Student: The target is a bacterial PIN domain-containing protein: MKFLLDTQAFLWFVLNDRLLSQVACDLIVDPLNDILLSPASYWEIAIKVSIGKYQIPGNFETWMEHQIQVNELEILPIKVAHAAAIVTLPFHHKDPFDRLLVAQALTEKIPIVSVDAVLDNYAVTRDW

The starting antibody Fv is: VH: EVTLKESGPALVKPTQTLTLTCTFSGFSSSEKFLGFGWIRQPPGKALEWLANILSKDLKEYNPSLKNRLTISKDTSKNQVVLTMTNMDPVDTATYYCARIIKFVLDVWGQGTMVTVSS VL: DIQMTQSPSSLSASVGDRVTITCLASEDVGFWLAWYQQKPGKAPKLLIYAADKLASGVPSRFSGSGSGTDYTLTISSLQPEDFATYYCQQYLSSSPTFGGGTKVEIK

A model of the two together, with the target as the first chain:
Amino acid sequence: MKFLLDTQAFLWFVLNDRLLSQVACDLIVDPLNDILLSPASYWEIAIKVSIGKYQIPGNFETWMEHQIQVNELEILPIKVAHAAAIVTLPFHHKDPFDRLLVAQALTEKIPIVSVDAVLDNYAVTRDW
Amino acid sequence: EVTLKESGPALVKPTQTLTLTCTFSGFSSSEKFLGFGWIRQPPGKALEWLANILSKDLKEYNPSLKNRLTISKDTSKNQVVLTMTNMDPVDTATYYCARIIKFVLDVWGQGTMVTVSS
Amino acid sequence: DIQMTQSPSSLSASVGDRVTITCLASEDVGFWLAWYQQKPGKAPKLLIYAADKLASGVPSRFSGSGSGTDYTLTISSLQPEDFATYYCQQYLSSSPTFGGGTKVEIK
Repeated sequence: MKFLLDTQAFLWFVLNDRLLSQVACDLIVDPLNDILLSPASYWEIAIKVSIGKYQIPGNFETWMEHQIQVNELEILPIKVAHAAAIVTLPFHHKDPFDRLLVAQALTEKIPIVSVDAVLDNYAVTRDW
Repeated sequence: EVTLKESGPALVKPTQTLTLTCTFSGFSSSEKFLGFGWIRQPPGKALEWLANILSKDLKEYNPSLKNRLTISKDTSKNQVVLTMTNMDPVDTATYYCARIIKFVLDVWGQGTMVTVSS
Repeated sequence: DIQMTQSPSSLSASVGDRVTITCLASEDVGFWLAWYQQKPGKAPKLLIYAADKLASGVPSRFSGSGSGTDYTLTISSLQPEDFATYYCQQYLSSSPTFGGGTKVEIK
């Protein structure tokens, strides 16, 4: 099955953080599942690093490429259809990165791995 | 259905370079990640990881052997190759290749015994 | 490097016994721990991944448990085909390491 990680779930997974739920961990480590990462997530992380709100080990590009490859993450490209879905997306969530992730998940009809219960106000399946 | 088979010399002299080839087959066209590892086992001793190569040619080497090891992958020939320089009798072992899925070694080759002696 | 210490190095048991094998990591490896079974003259076989998940085709008498630095492989009722050497492996780091192995022999 396919699952889209939100940014926080991605960070908690790759950093071995105990805040990652058991459900999320089980989904991510299952060899039968395809785990997807959006460019929106590493764009969000890059912005937070650039404004001093987040730190990652070492060089950002090297670190990010390493995490994508070693964790076997598939990149879910941003399509015009994903951006178009934002145009009519209700404002239950205001963060532009989270709104794009929801739009991608809805358009592709895949669940999102996220702790954020606000996403339950959308027609997306959320696993946590 | 995925199979792996190691091939290479059974006997190598000290200081020579060992080249081992792992030939893989039976992977599905839907497989998106094609990662492989090499592991060795001296007679009667524990498993020792040597090197990994992942789908986008990310290579990782055992730090104690890093200067002696080279791993490469040629998916057009269905092969993974390990080269180990300056062989010594302590390197006598069975050498395995294995497929990596989510970092675990889920399919192993049968192994090939390499003896290093004069 | 994360070092993996297995105990015991060997044990003797009878068919039907409950067997436990311990693996101690030098640092927290979380869920990134696997167990392998190796019979003499054969390649290792994956038993457990993610500390407690059974690999495909592995009998339910095998189970894994633990977290942090302490991990256990349990065989609930030892069968004749289970006499083998068992290895733990951490795969949290880019330099995965194996434990020293535990040989399970017939008493």

All structures and binding effects here are computed predictions, not measurements.

Numbering each chain sequentially, with target residues unprefixed, what happens with H:leucine 58 to glutamate plus L:phenylalanine 31 to histidine?

Tutor: H:Leu58 rests against His66 and Gln69, and L:Phe31 against Gln22 and Cys25. Predicted affinity falls sharply, and the mutant has no reliable pose. Making both contacts more polar may spoil their packing, but the substitutions cannot be judged separately.

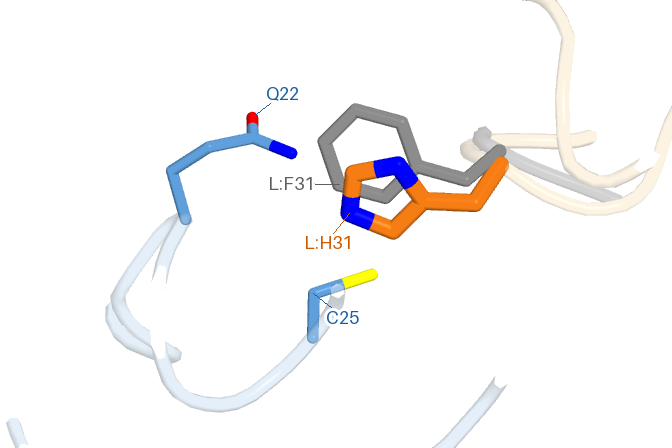
L:phenylalanine 31 to histidine is overlaid on the baseline pose, with the old side chain gray, the new one orange, and target Gln22 and Cys25 blue. These views use one predicted model apiece and draw its polar contacts as dashes; the text follows the consensus of the predictions, so the two can differ.

Student: What about L:tryptophan 32 to phenylalanine?

Tutor: This CDR-L1 tryptophan lies against Phe13 and Asn16. Predicted binding is much weaker. No dependable structure emerges, though the starting interface may rely on the larger ring.

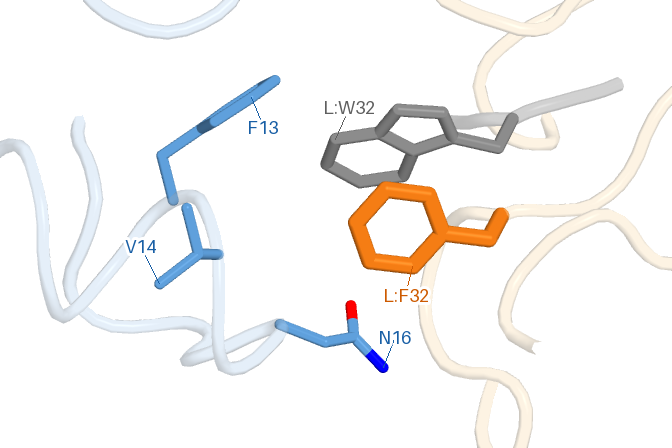
L:tryptophan 32 to phenylalanine is shown beside Phe13, Val14 and Asn16.

Student: And L:tyrosine 49 to tryptophan?

Tutor: This framework tyrosine contacts Pro31. The mutant is predicted to bind far worse. Its placement is uncertain, so a poor fit of the bulkier ring is only a guess.

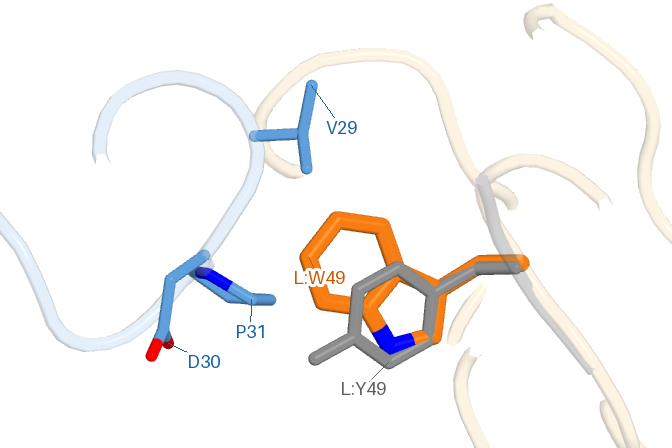
L:tyrosine 49 to tryptophan is overlaid on the baseline pose near Val29, Asp30 and Pro31.

Student: Suppose L:phenylalanine 31 to leucine accompanies L:tyrosine 49 to phenylalanine?

Tutor: The first ring meets Gln22 and Cys25, the second Pro31. The predicted effect is strongly negative, with no trustworthy pose. Losing the ring at L:31, the hydroxyl at L:49, or both could matter. The starting design remains the baseline.

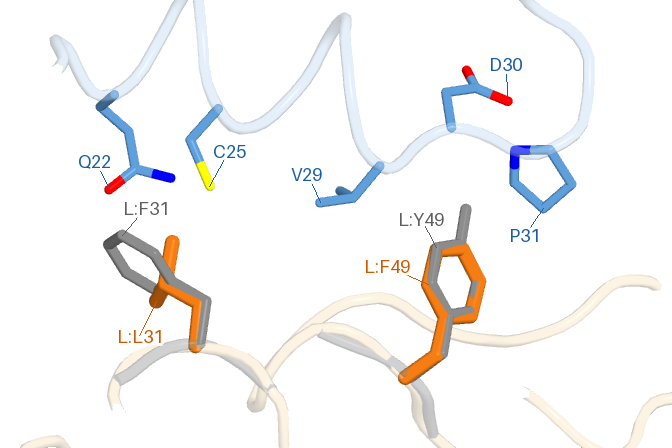
L:phenylalanine 31 to leucine and L:tyrosine 49 to phenylalanine are overlaid on the baseline pose near Gln22, Cys25 and Pro31.

Student: What does H:isoleucine 101 to glutamine do?

Tutor: H:Ile101, in CDR-H3, sits against Pro31. Predicted affinity rises, and this mutant becomes the baseline. Glutamine only grazes Pro31. Elsewhere, L:Trp32 gains a hydrogen bond to Asn16, while H:Lys102 loses its backbone hydrogen bond to Glu72 and L:Lys53 its packing against Asp26. A polar side chain may suit this spot, but these mixed changes do not clearly explain the gain.

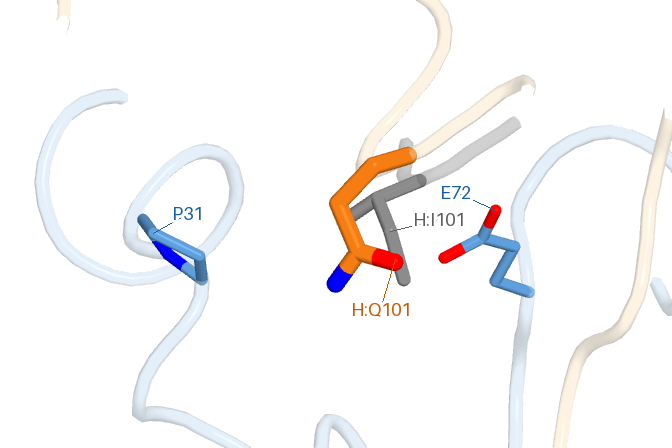
H:isoleucine 101 to glutamine is shown with Pro31 and Glu72.

Student: How about H:aspartate 57 to histidine with H:glutamine 101 to asparagine?

Tutor: Both make only glancing contact, H:Asp57 with Gln69 and H:Gln101 with Pro31. Predicted affinity decreases steeply, and no convincing pose results. Such light contacts do not account for the drop; altered loop shape is one possibility.

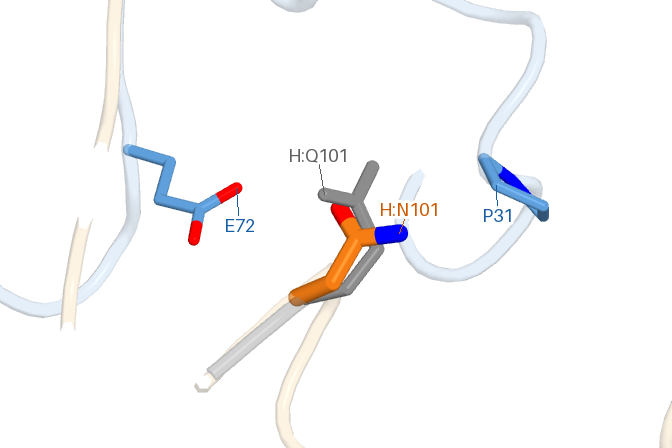
H:glutamine 101 to asparagine is overlaid on the baseline pose near Pro31 and Glu72.

Student: And H:leucine 58 to serine with L:tryptophan 32 to leucine?

Tutor: H:Leu58 touches His66 and Gln69, with a backbone hydrogen bond to the latter. L:Trp32 touches Phe13 and Asn16 and hydrogen-bonds to Asn16. Predicted binding is far weaker, leaving the baseline unchanged. The pose is unresolved, but shrinking both side chains plausibly removes too much packing.

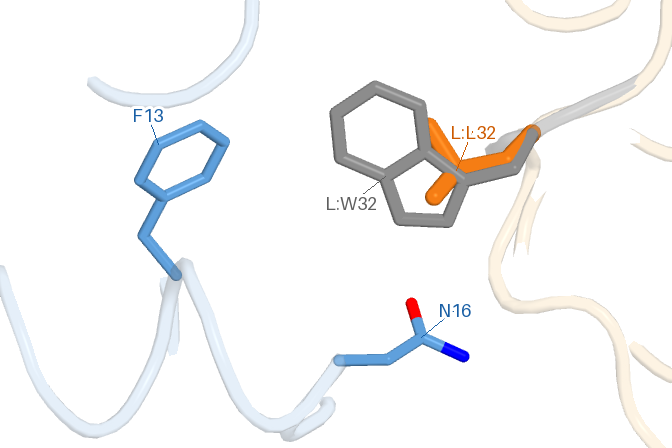
L:tryptophan 32 to leucine is overlaid on the baseline pose beside Phe13 and Asn16.

Student: What follows from H:phenylalanine 103 to serine?

Tutor: This CDR-H3 ring contacts Phe13, Val70, Asn71 and Glu72. Predicted affinity increases greatly, giving a new baseline. Serine hydrogen-bonds to the backbone of Val70. H:Gln101 now settles against Pro31, and H:Lys102 bonds to the Asp30 backbone and regains its Glu72 bond. Its packing against Val29 goes, as does the hydrogen bond from L:Trp32 to Asn16. The ring may have kept the loop from seating well enough to make its polar contacts.

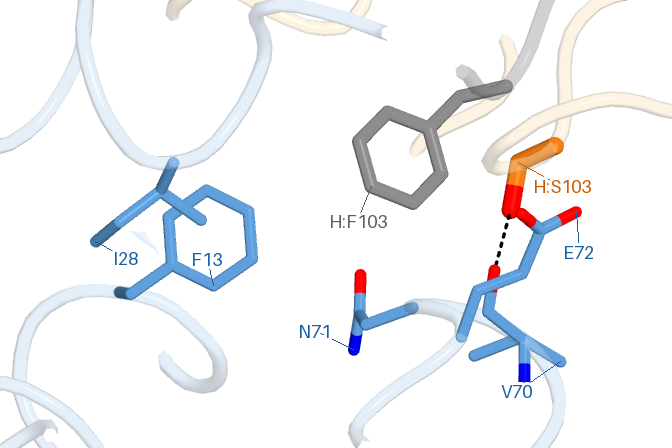
H:phenylalanine 103 to serine is shown among Phe13, Ile28, Val70, Asn71 and Glu72.

Student: What about H:glutamate 60 to aspartate plus H:serine 103 to arginine?

Tutor: H:Glu60, in CDR-H2, hydrogen-bonds to His66, and H:Ser103 to the Val70 backbone. The mutant is predicted to bind better, and both substitutions join the baseline. The shorter aspartate keeps the His66 bond and adds packing there. Arginine lies along Val70 and hydrogen-bonds to Gln67 and Asn71, so its flexible stem and polar tip may suit this helix. Either substitution could supply the gain.

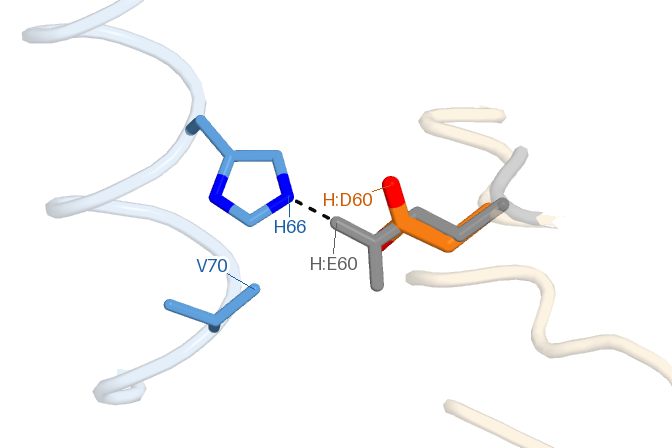
H:glutamate 60 to aspartate is shown near His66 and Val70.

Student: And H:aspartate 60 to valine with L:glycine 30 to aspartate?

Tutor: H:Asp60 has those His66 contacts, while L:Gly30 just brushes Asn16. Predicted affinity falls a long way. Valine makes no stable target contact, and L:Asp30 only skims Leu15 and Asn16. Packing also disappears between H:Lys102 and Asp30, L:Phe31 and Phe13, and L:Ala50 and Val29. Losing the His66 bond is a plausible cause, though replacing a flexible glycine could also disturb CDR-L1.

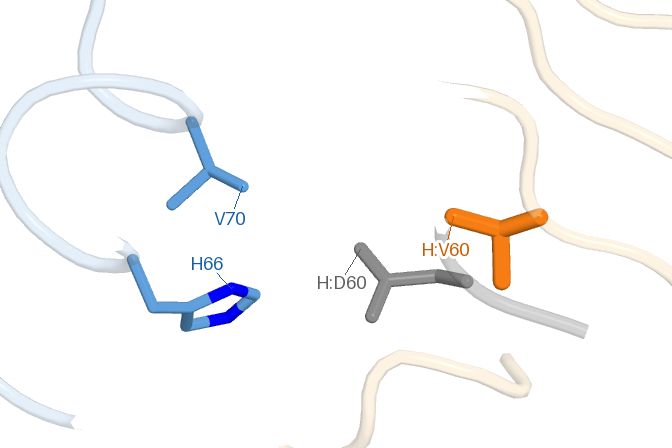
H:aspartate 60 to valine is shown near His66 and Val70.

Student: How does H:leucine 58 to valine fare?

Tutor: The leucine leans on His66 and Gln69. Predicted binding is essentially unchanged, so the baseline keeps leucine. Valine touches the same residues, and L:Trp32 regains its Asn16 hydrogen bond. A smaller hydrophobic side chain seems sufficient.

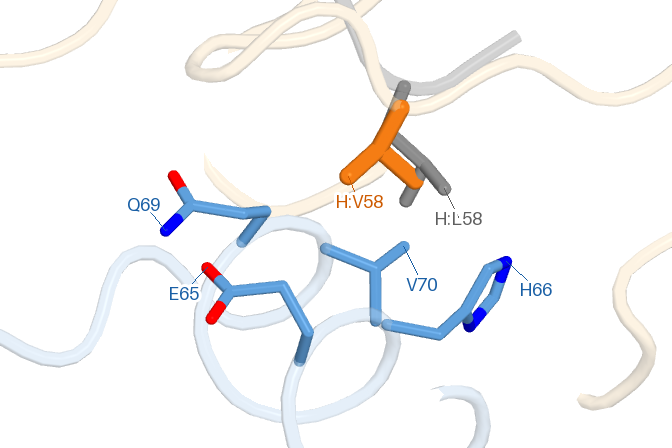
H:leucine 58 to valine is shown with Glu65, His66, Gln69 and Val70.

Student: What about L:tryptophan 32 to glycine?

Tutor: In this baseline the tryptophan rests against Phe13. Predicted affinity holds about level, and the substitution is not kept. Glycine has no lasting target contact, while L:Asp28 gains a hydrogen bond to Asn16. That bond may compensate, or the revised heavy chain may make the ring less necessary than at the start.

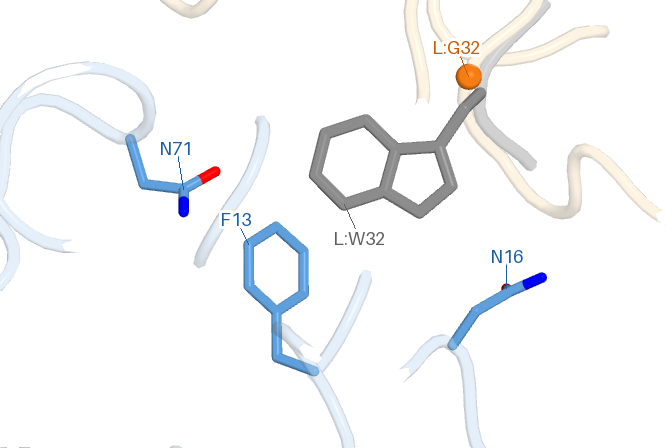
L:tryptophan 32 to glycine is shown beside Phe13, Asn16 and Asn71.

Student: And H:leucine 54 to tyrosine together with L:tryptophan 32 to phenylalanine?

Tutor: H:Leu54, in CDR-H2, contacts Gln69 and Val70, and L:Trp32 contacts Phe13. Predicted binding is stronger, and this becomes the baseline. Tyrosine rests on Val70, phenylalanine reaches both Phe13 and Asn16, and H:Leu58 gains a backbone hydrogen bond to Gln69. The rings may fit more snugly, though neither can take sole credit. The same L:32 substitution is strongly unfavorable in the starting design, so its effect appears to depend on the rest of the interface.

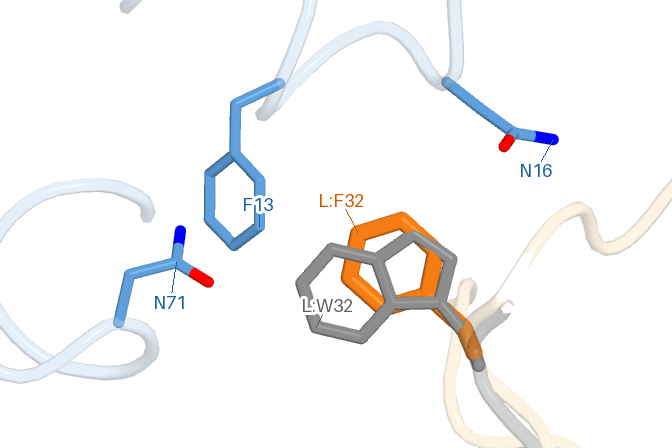
L:tryptophan 32 to phenylalanine is shown beside Phe13, Asn16 and Asn71.

Student: What happens with H:tyrosine 54 to glutamate plus H:arginine 103 to proline?

Tutor: Both residues touch Val70, and the arginine hydrogen-bonds to Asn71. The predicted effect is heavily negative, and the mutant cannot be placed reliably. Proline lacks arginine's polar tip and may distort CDR-H3, while glutamate adds a charge; this pair alone cannot separate them.

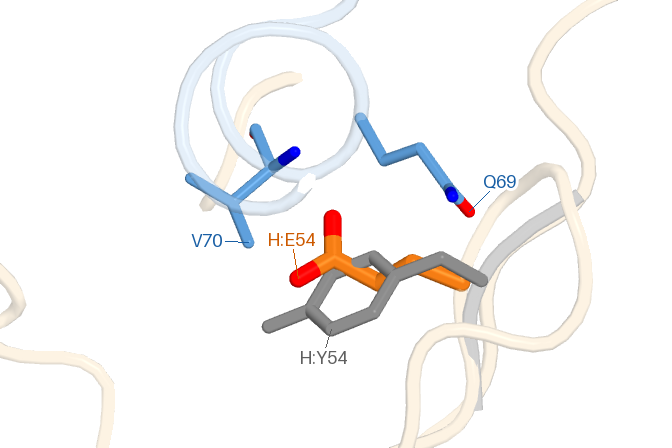
H:tyrosine 54 to glutamate is overlaid on the baseline pose near Gln69 and Val70.

Student: And H:tyrosine 54 to glutamate alone?

Tutor: Again the tyrosine starts against Val70. Predicted affinity is about the same, and the baseline stands. Glutamate contacts Gln69 and Val70, perhaps offsetting repulsion from nearby Glu72. This tolerance points to proline as the main problem in the previous mutant.

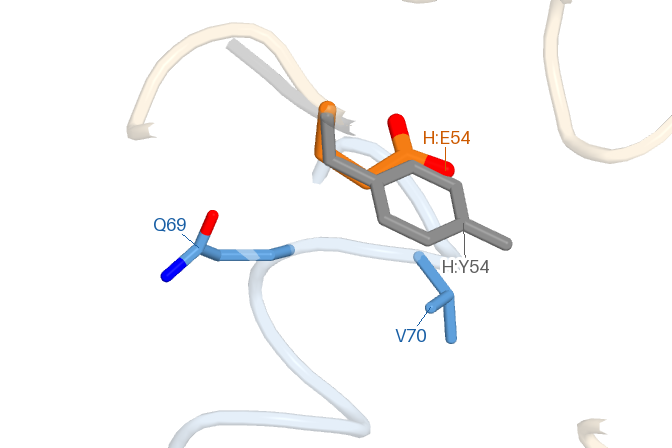
H:tyrosine 54 to glutamate is shown with Gln69 and Val70.

Student: What about H:arginine 103 to lysine with L:serine 94 to alanine?

Tutor: H:Arg103 lies on Val70 and bonds to Asn71, while L:Ser94, in CDR-L3, scarcely reaches His66. The predicted effect is roughly neutral, so neither is kept. Lysine retains the Val70 contact without the hydrogen bond, and alanine still only grazes His66. The Asn71 bond therefore seems dispensable.

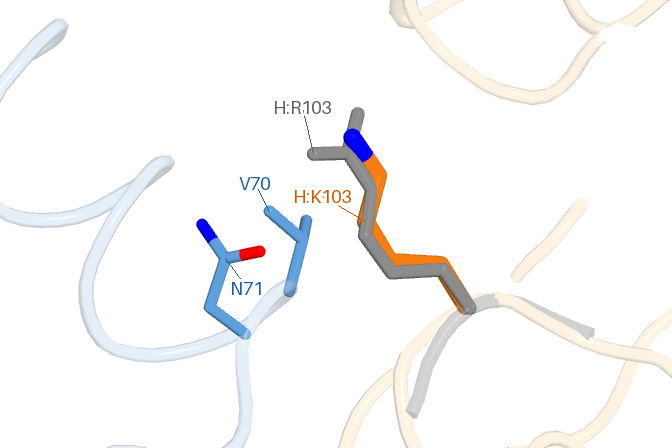
H:arginine 103 to lysine is shown beside Val70 and Asn71.

Student: Which design ranks highest overall?

Tutor: The one carrying H:Tyr54, H:Asp60, H:Gln101, H:Arg103 and L:Phe32. It is predicted to bind far better than the start, with a confidently modelled interface: VH: EVTLKESGPALVKPTQTLTLTCTFSGFSSSEKFLGFGWIRQPPGKALEWLANIYSKDLKDYNPSLKNRLTISKDTSKNQVVLTMTNMDPVDTATYYCARIQKRVLDVWGQGTMVTVSS VL: DIQMTQSPSSLSASVGDRVTITCLASEDVGFFLAWYQQKPGKAPKLLIYAADKLASGVPSRFSGSGSGTDYTLTISSLQPEDFATYYCQQYLSSSPTFGGGTKVEIK

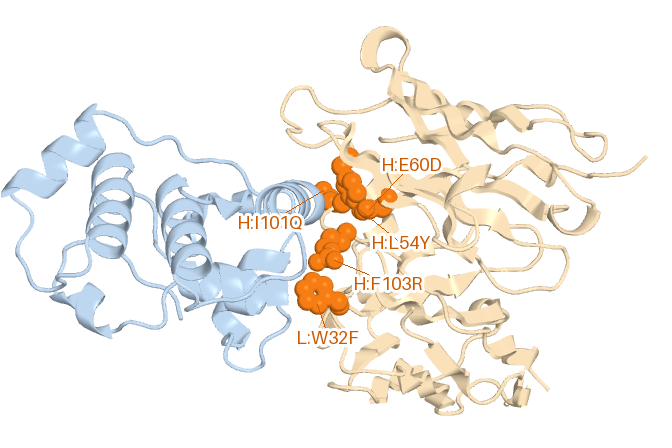
The whole final complex shows the target pale blue and the binder pale orange, with side chains that differ from the start as orange spheres.

Student: What does this target want from a binder?

Tutor: The predictions favor a polar CDR-H3: glutamine at H:101 beside Pro31, H:Lys102 bonding to the backbones of Ile28, Asp30 and Asn33, and serine, arginine or lysine at H:103 beside Val70. Along His66 and Gln69, they favor an acidic hydrogen-bond partner at H:60 and leucine or valine at H:58. H:54 is more tolerant. H:Lys32 forms salt bridges with Asp34 and Glu74, and H:Phe33 covers Glu72 through Glu74, although these two, like H:Lys102, are never varied.

On the light chain, the predictions favor keeping L:Phe31 against Phe13, Leu20, Cys25 and Val29, and L:Tyr49 against Val29 and Pro31. Phenylalanine suits L:32 alongside the final heavy chain. They disfavor phenylalanine and probably proline at H:103, and tryptophan at L:49. Paired substitutions also suggest, less certainly, avoiding polar residues at H:58, valine at H:60 and replacements for L:Phe31.